Nanobody substitutions against the metallochaperone ArsD

The most distinctive residue at this site is a helical methionine, whose long, flexible side chain offers a greasy surface for a binder to lean on. It belongs to ArsD, the arsenite efflux transporter metallochaperone from Pseudomonadota. All structures here are modeled, so every binding effect drawn from them is a prediction, not a measurement.

Target sequence: MKKLEIYDPAMCCSTGVCGPEVDPVLVQFAADLKWVAEQGVTVQRYNLGQEPQAFAANADVVKQMATGMDRLPVVLVDGEIVSAGIYLTRAQLAHKLGLA

Starting nanobody: QVQLVESGGGVVQAGGSLRLSCAASGSTFNIFMMAWYRQAPGNVRRLVAAIMAENGRTNYEDSVRGRFTISRDNAENTVSLQMNSLKPEDTAIYYCNVLQVFPRRSSAYVSWGQGTQVTVSS

A model of the two together, with the target as the first chain:
């Protein structure tokens, strides 16, 4: 079973719908992660503002953060970083995960 | 390695205001983020507000947005939470939190204060 991990920057929520503002990139990304989970992939998200200890416990993520805040989000597949600083499209997620 | 001391908690009537302060001392190098969390009875500790050291960017829980303001002083060793329009559901123990990131060692440390009680009575 493939595992997808996303370490998000500090934000009020991961859905893109936080108070009066809607971020369409985050809304689409949340939908894409739902699709990925439907393919049998284990999906885990961490928010820096909610779960700082999860970030601190992952040395590869800490190394990215030490470079700067623009390195978030960090995305890992089976424990290896596949992207930093961007939200991947569904096609990119499928490719990184070996999905059709 | 970082010692955190919260102050400013207490009992206040609904609609009132409080200002929490957290002083960081000891090994305060490489602070990455400072934050306030709260824990209501029977609940898990949850983020209230965070401020990033690099650029001052803030983030707030939805229920406090527009009512609470996190700020960091000029010395960058004190973080404050201005709490306005307080409601009974804001009653909780409020904790100061600091995340440090050390680039050369690729390591990070999380520090917590002991907490300060905020009670909002109707």
């Amino acid at each position: 079973m493939k595992k997808l991990e996303i370490y998000d920057p500090a934000m009020c929520c991961s859905t893109g719908v936080c108070g009066p503002e809607v971020d369409p990139v985050l809304v689409q990304f949340a939908a894409d992660l739902k699709w990925v989970a439907e393919q049998g992939v284990t999906v885990q998200r961490y928010n820096l503002g909610q779960e700082p200890q999860a970030f601190a416990a992952n040395a590869d993520v800490v190394k990215q953060m030490a470079t700067g805040m623009d390195r978030l989000p960090v995305v890992l597949v089976d424990g290896e970083i596949v992207s930093a600083g961007i939200y991947l499209t569904r096609a990119q997620l499928a490719h990184k995960l070996g999905l059709a | 390695q970082v010692q955190l001391v919260e102050s400013g908690g207490g009992v206040v009537q609904a609609g009132g205001s409080l200002r929490l302060s957290c002083a960081a001392s000891g090994s305060t190098f490489n602070i990455f983020m400072m934050a306030w969390y709260r824990q209501a009875p029977g609940n898990v500790r949850r983020l209230v507000a965070a401020i990033m050291a690099e650029n001052g960017r803030t983030n707030y829980e939805d229920s406090v947005r527009g009512r609470f303001t996190i700020s960091r002083d000029n010395a960058e060793n004190t973080v404050s939470l201005q709490m306005n329009s307080l409601k009974p559901e804001d009653t909780a123990i409020y904790y100061c939190n600091v995340l440090q990131v050390f680039p050369r060692r690729s390591s990070a440390y999380v520090s917590w204060g002991q907490g300060t009680q905020v009670t909002v009575s109707s």

Numbering runs sequentially along each chain, without an antibody scheme. Substitutions are always in the nanobody, and each candidate is compared with the working design, meaning the best so far. The starting nanobody has no reliable modeled position on ArsD.

1. F32L/M52W/L99N comes out behind in the prediction. It shrinks an aromatic in CDR1, adds a bulky ring in CDR2 and makes a CDR3 leucine polar. Neither version settles convincingly on the target, so there are no contacts to explain the difference.

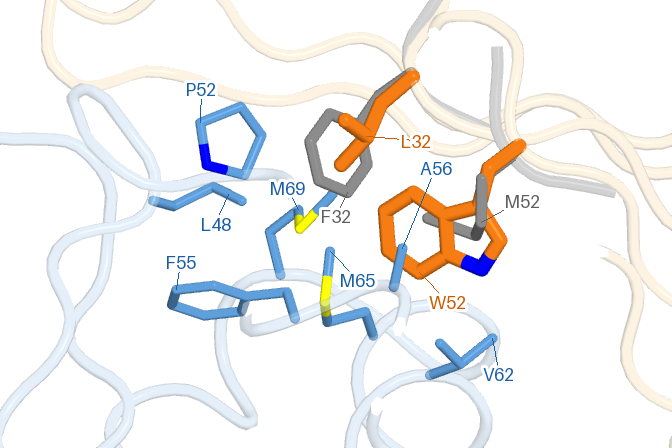
F32L and M52W near target L48, M65 and M69, with the old binder laid onto the new pose; old side chains are gray, new ones orange and target residues blue. Here and below, any dashes link polar atoms that lie close in one sampled model; a bond that most other predictions lack is treated as absent in the text.

2. With F32E/A108S, computed binding goes down. The candidate puts a charge in CDR1 and a hydroxyl in CDR3, but its placement is as uncertain as before, and neither substitution can be singled out.

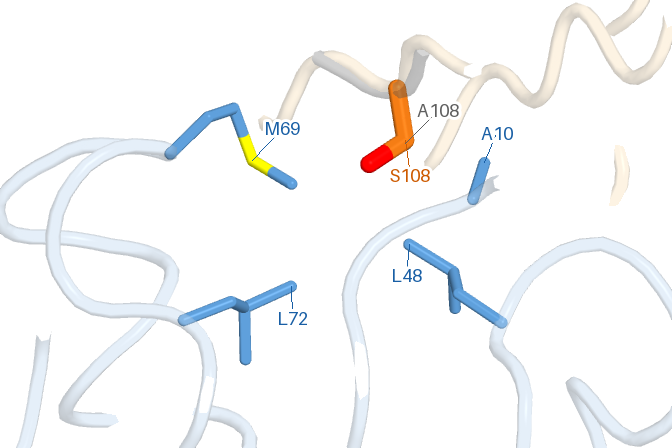
A108S with target A10, L48, M69 and L72, the old binder laid onto the new pose.

3. A108G is predicted to boost binding. The nanobody now has a credible pose, with G108 in CDR3 lightly touching target A56 and V62. Removing the methyl group may let the loop lie closer to the helical surface, or adopt a backbone shape that glycine reaches more easily. A108G enters the working design.

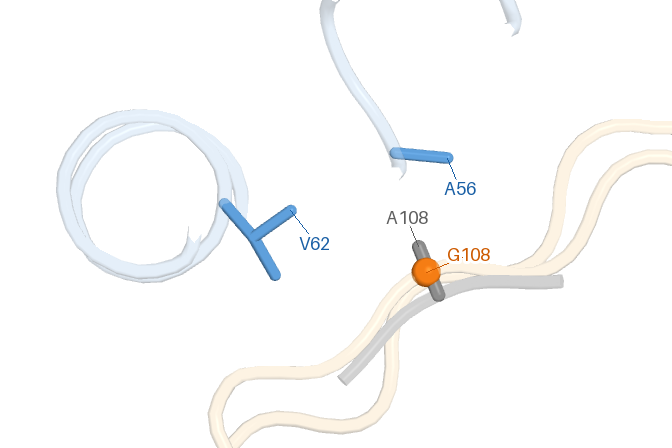
A108G beside target A56 and V62.

4. E54R/G108P is predicted to bind far worse. In the working design, E54 in CDR2 rests against target M69 and hydrogen bonds to its backbone. Arginine reverses that charge, while proline stiffens CDR3 where it passes target A56 and V62. The pose becomes unreliable, and either substitution could be responsible.

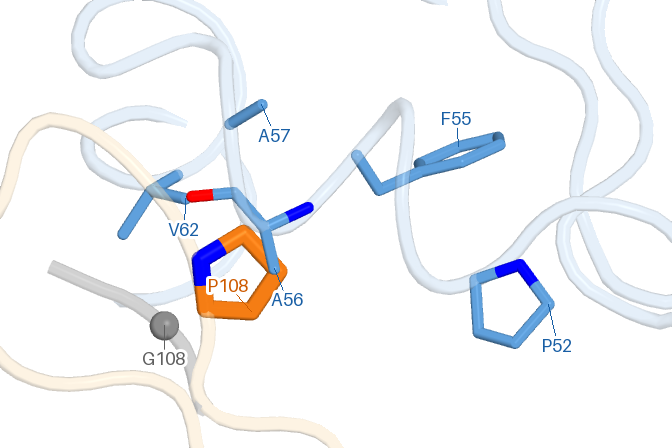
G108P near target F55, A56 and V62, with the variant laid onto the earlier design's pose.

5. Computed binding falls sharply with P103K/V110P. Both positions are in CDR3, where P103 sits against target A66 and V110 against target P52 and Q53. The candidate has no dependable placement. Taking out one proline and adding another could reshape the loop that presents these contacts.

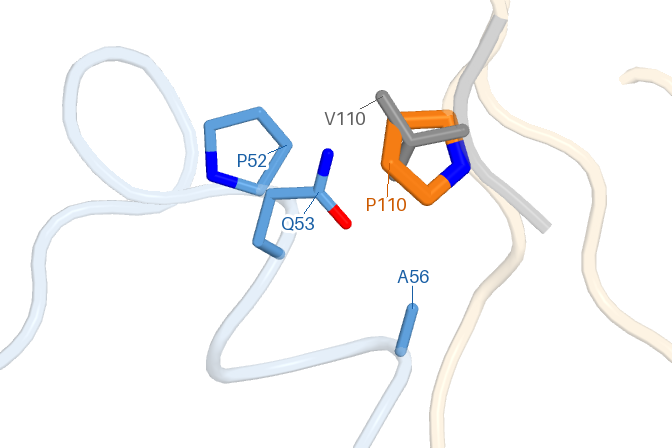
V110P near target P52, Q53 and A56, with the variant laid onto the earlier design's pose.

6. N55L/L99I comes out far behind in the prediction. Before the change, N55 in CDR2 grazes target M69, and L99 lightly meets target L48, A56 and M65. More hydrophobic bulk at 55 and an isomer at 99 look compatible with those neighbors, yet the model can no longer place the nanobody with confidence. Such light contacts do little to explain the drop.

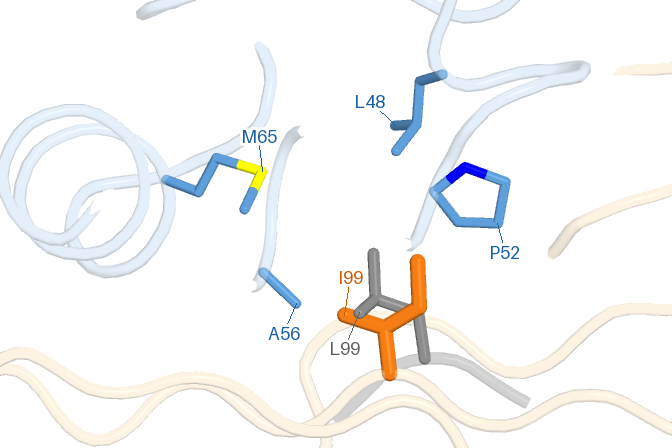
L99I among target L48, P52, A56 and M65.

7. R57A/S107R is predicted to be helpful. Position 57 in CDR2 gives up a glancing contact with target M69, while R107 in CDR3 brushes target A56 as well as the V62 that serine reached. Nearby, binder S106 settles against target A59 and K63, and G108 forms a backbone-to-backbone hydrogen bond with target A56. A better-seated CDR3 is a plausible reason, though the credit belongs to the pair. Both are carried forward.

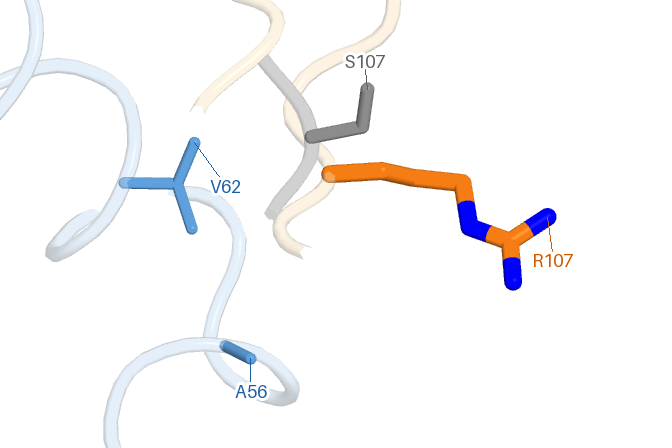
S107R beside target A56 and V62.

8. E54F/A57G is predicted to diminish binding greatly. In this working design, E54 only skims target G68 and M69, and A57 has no lasting contact. Phenylalanine removes the carboxylate and glycine probably loosens CDR2. No trustworthy pose remains to show which matters more.

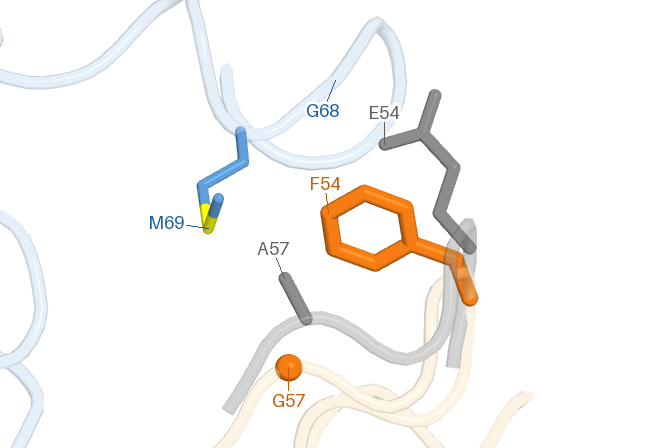
E54F and A57G with target G68 and M69.

9. For A57P/P103S, the prediction is much worse binding. Proline replaces an alanine that stays clear of the target, and serine replaces the proline lying on target A66. The docking becomes uncertain, perhaps because the backbone preferences of both CDR2 and CDR3 change at once.

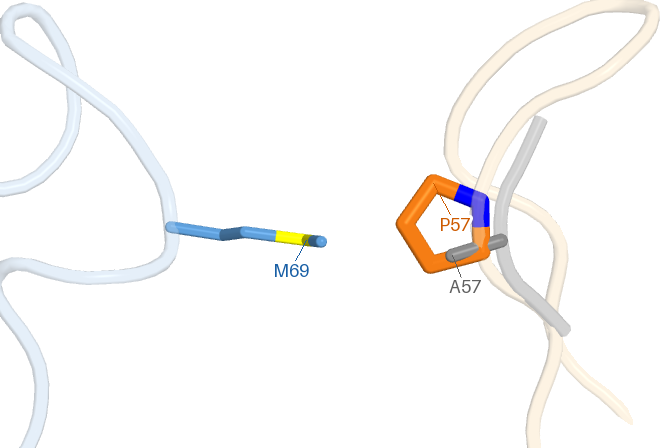
A57P with target M69, the variant laid onto the earlier design's pose.

10. F29S/V101I/S106T comes out ahead in the prediction. Position 29 in CDR1 makes no lasting contact in either form. I101 in CDR3 covers the same target V62, M65 and A66 as valine, and its extra carbon may fill that nonpolar patch better. T106 trades serine's firmer contact with target A59 and K63 for light touches on N58, A59 and V62, and binder P103 eases off target A66. The contributions cannot be separated, and all three join the working design.

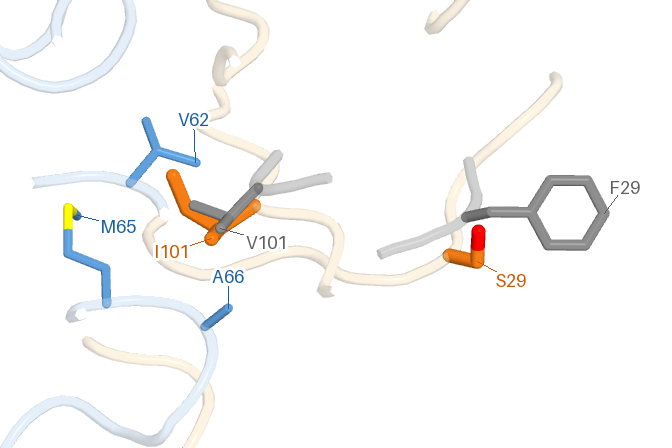
V101I and F29S, shown with target V62, M65 and A66.

11. Computed binding drops steeply with F32W/P103E/G108A. F32 lies across target L48, M65 and M69; tryptophan adds a hydrogen bond to the M65 backbone but leaves L48. E103 presses on target A66, and A108 meets target A56 and V62 without glycine's backbone hydrogen bond. Elsewhere, framework Y37 moves its hydrogen bond from target G49 to L48, and binder E54 loses its hold on target M69. The interface appears to shift, and the new contacts do not seem to repay the losses.

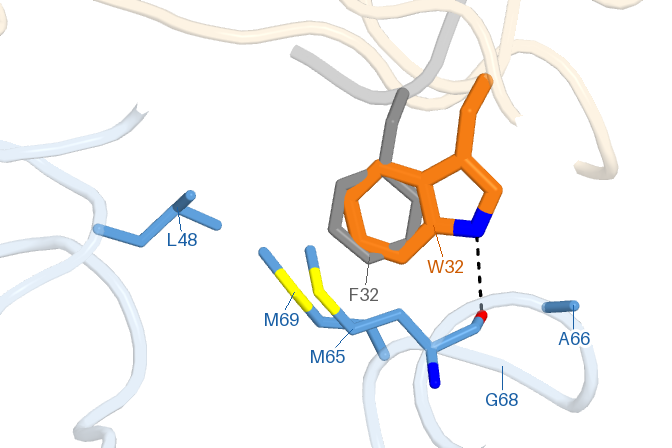
F32W among target L48, M65, A66 and M69.

12. E54D is predicted to be harmful. Glutamate lies against target M69 and hydrogen bonds to its backbone, whereas aspartate only grazes it. A new hydrogen bond from binder D62 to the target G19 backbone does not compensate. Since the charge is unchanged, this lone substitution suggests that reach matters, with aspartate one methylene too short.

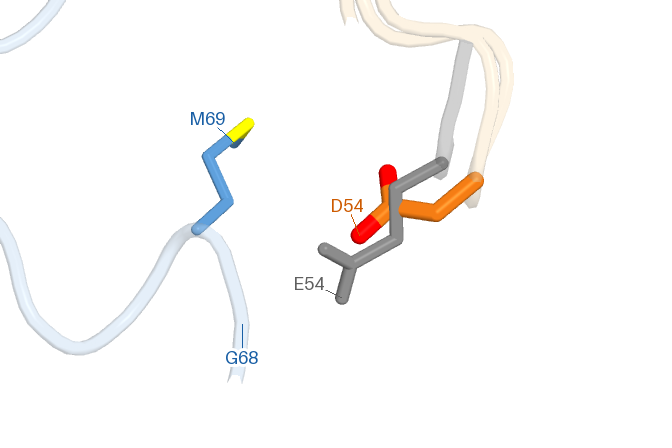
E54D beside target G68 and M69.

13. T106F lands far behind in the prediction. Threonine's light contacts with target N58, A59 and V62 give way to a ring resting on target K63. Binder P103 returns to target A66, but N55 comes off target M69. A bulky aromatic at this partly polar edge may nudge the nanobody enough to disturb CDR2.

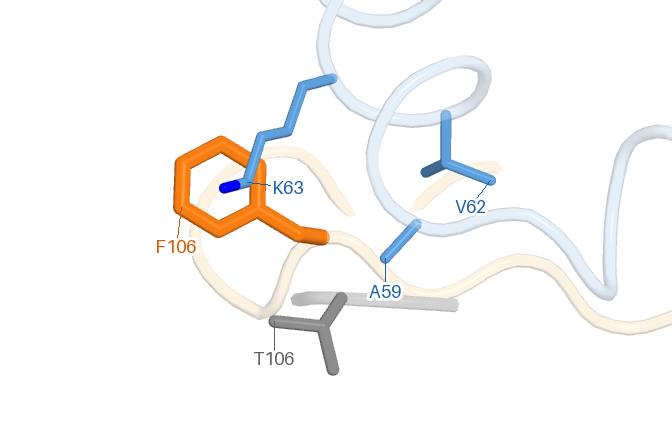
T106F near target A59, V62 and K63.

14. E54D/N59Y is predicted to bind worse. D54 rests on target M69 this time but again lacks the backbone hydrogen bond. In CDR2, N59 contacts target A10 and M11, and tyrosine keeps only A10. E54D alone already carries a penalty, so the effect of tyrosine is unclear.

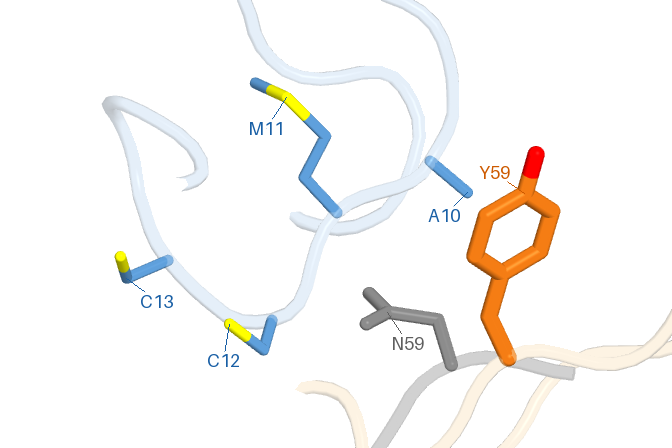
N59Y beside target A10, M11, C12 and C13.

15. With L99D/V110I, computed binding goes down a long way, and the pose is no longer dependable. L99 lightly touches target L48, P52, A56 and M65, a nonpolar setting where a carboxylate would probably be costly to shield from water. Isoleucine also adds bulk where V110 meets target P52 and Q53, so the blame stays shared.

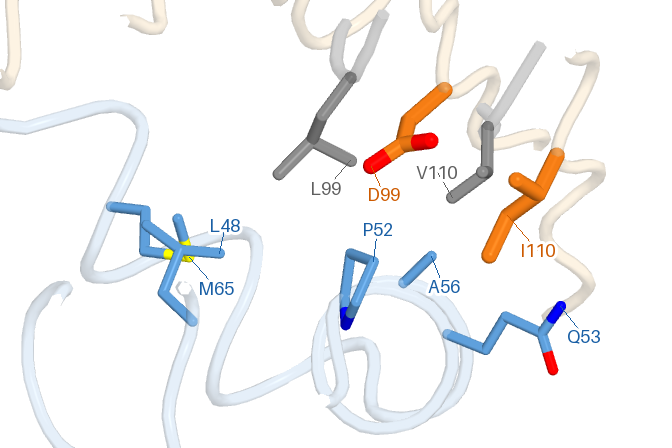
L99D and V110I near target L48, P52, Q53, A56 and M65.

16. R104S/R107E is predicted to be very harmful. Position 104 in CDR3 stays off the target either way, while E107 keeps the touch on target V62 but loses A56. Binder P103 and T106 gain contact with target A66 and K63 respectively, but the G108 hydrogen bond to target A56 disappears. Neither arginine forms a salt bridge to the target, so the cause may be a shifted loop or the change in overall charge.

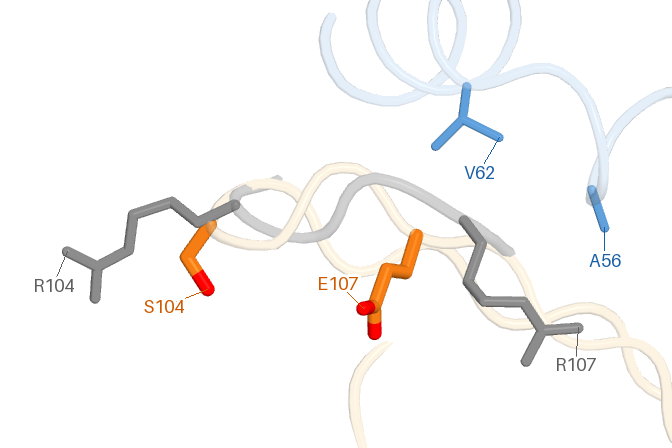
R107E and R104S, shown with target A56 and V62.

17. Computed binding goes up with N59P/N97S. P59 keeps the contact with target A10 and lets go of M11, while position 97, at the base of CDR3, has no lasting target contact before or after. The backbone of framework L47 gains a hydrogen bond to target Q50. Either substitution might help seat the framework against that loop. The working design takes both.

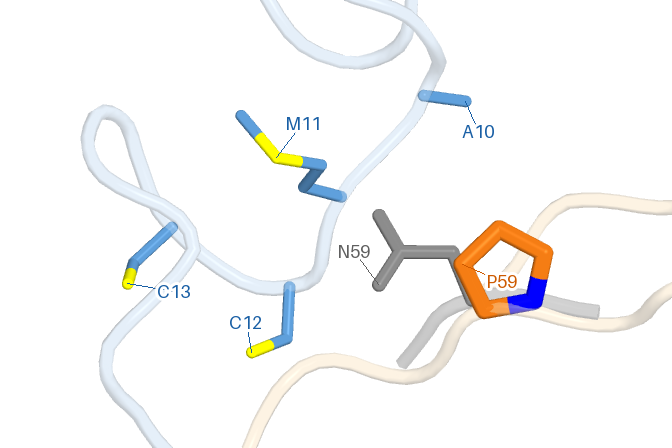
N59P beside target A10, M11, C12 and C13.

18. L99F/R105G is predicted to diminish binding. Phenylalanine turns leucine's light touches on target L48, A56 and M65 into firm packing and also reaches target F55. Position 105 in CDR3 skims target V62 in both forms. The contacts do not explain the decline; the ring may crowd the site, or glycine may make the loop too mobile.

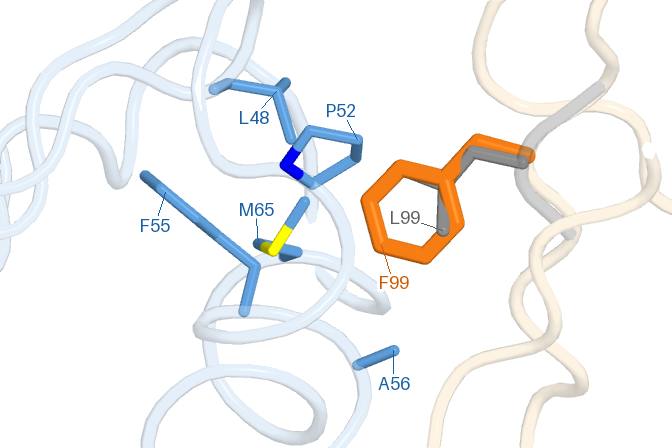
L99F among target L48, F55, A56 and M65.

19. L99T is predicted to bind much worse. Threonine loses target L48, A56 and M65 and only brushes P52, and renewed contact between binder P103 and target A66 does not rescue it. Made alone, this substitution shows that a lightly touching residue can matter a great deal in the prediction. Leucine's length and nonpolar shape probably suit this space, consistent with every other replacement here coming out behind, albeit alongside other substitutions.

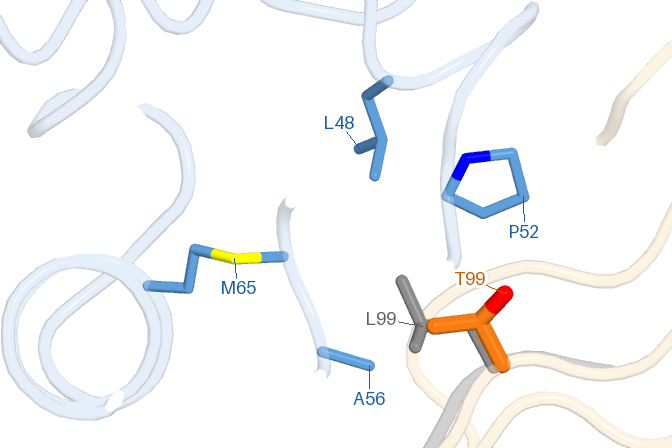
L99T among target L48, P52, A56 and M65.

The best design overall is candidate 17, which carries F29S/R57A/N59P/N97S/V101I/S106T/S107R/A108G. It is predicted to bind far better than the start and has a confidently modeled interface.

Final nanobody: QVQLVESGGGVVQAGGSLRLSCAASGSTSNIFMMAWYRQAPGNVRRLVAAIMAENGATPYEDSVRGRFTISRDNAENTVSLQMNSLKPEDTAIYYCSVLQIFPRRTRGYVSWGQGTQVTVSS

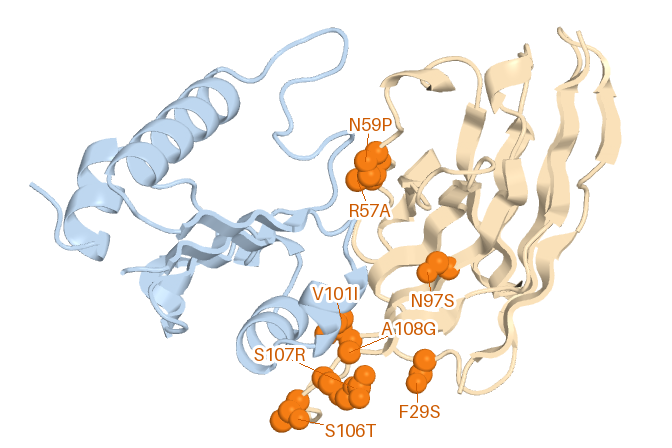
The whole final complex, with the target pale blue, the binder pale orange and side chains that differ from the start as orange spheres.

What the predictions favor against ArsD is well-fitted nonpolar packing held in place by hydrogen bonds to the target backbone. Binder F32 spans target L48, M65 and M69, with M33 also on L48, and I101 covers target V62, M65 and A66. Position 99 is best as leucine. Target M69 is surrounded by binder M52, N55 and E54, where glutamate has the length to reach the backbone.

Along CDR3, the models prefer glycine at 108, hydrogen bonded to target A56, and a small residue at 106, with V110 resting on target P52 and Q53. The framework contributes too: binder Y37 hydrogen bonds to target G49, and L47 lies on G49 while bonding to Q50. Binder P59 contacts target A10.

The clearest things to avoid, each tested alone, are aspartate at 54, threonine at 99, phenylalanine at 106 and alanine in place of glycine at 108. Combinations that replace P103 or V110, or remove R104 and R107 together, are also disfavored, though their individual effects are unresolved. Extra contact is not enough in these predictions, especially when it costs the hold on target M69 or A56.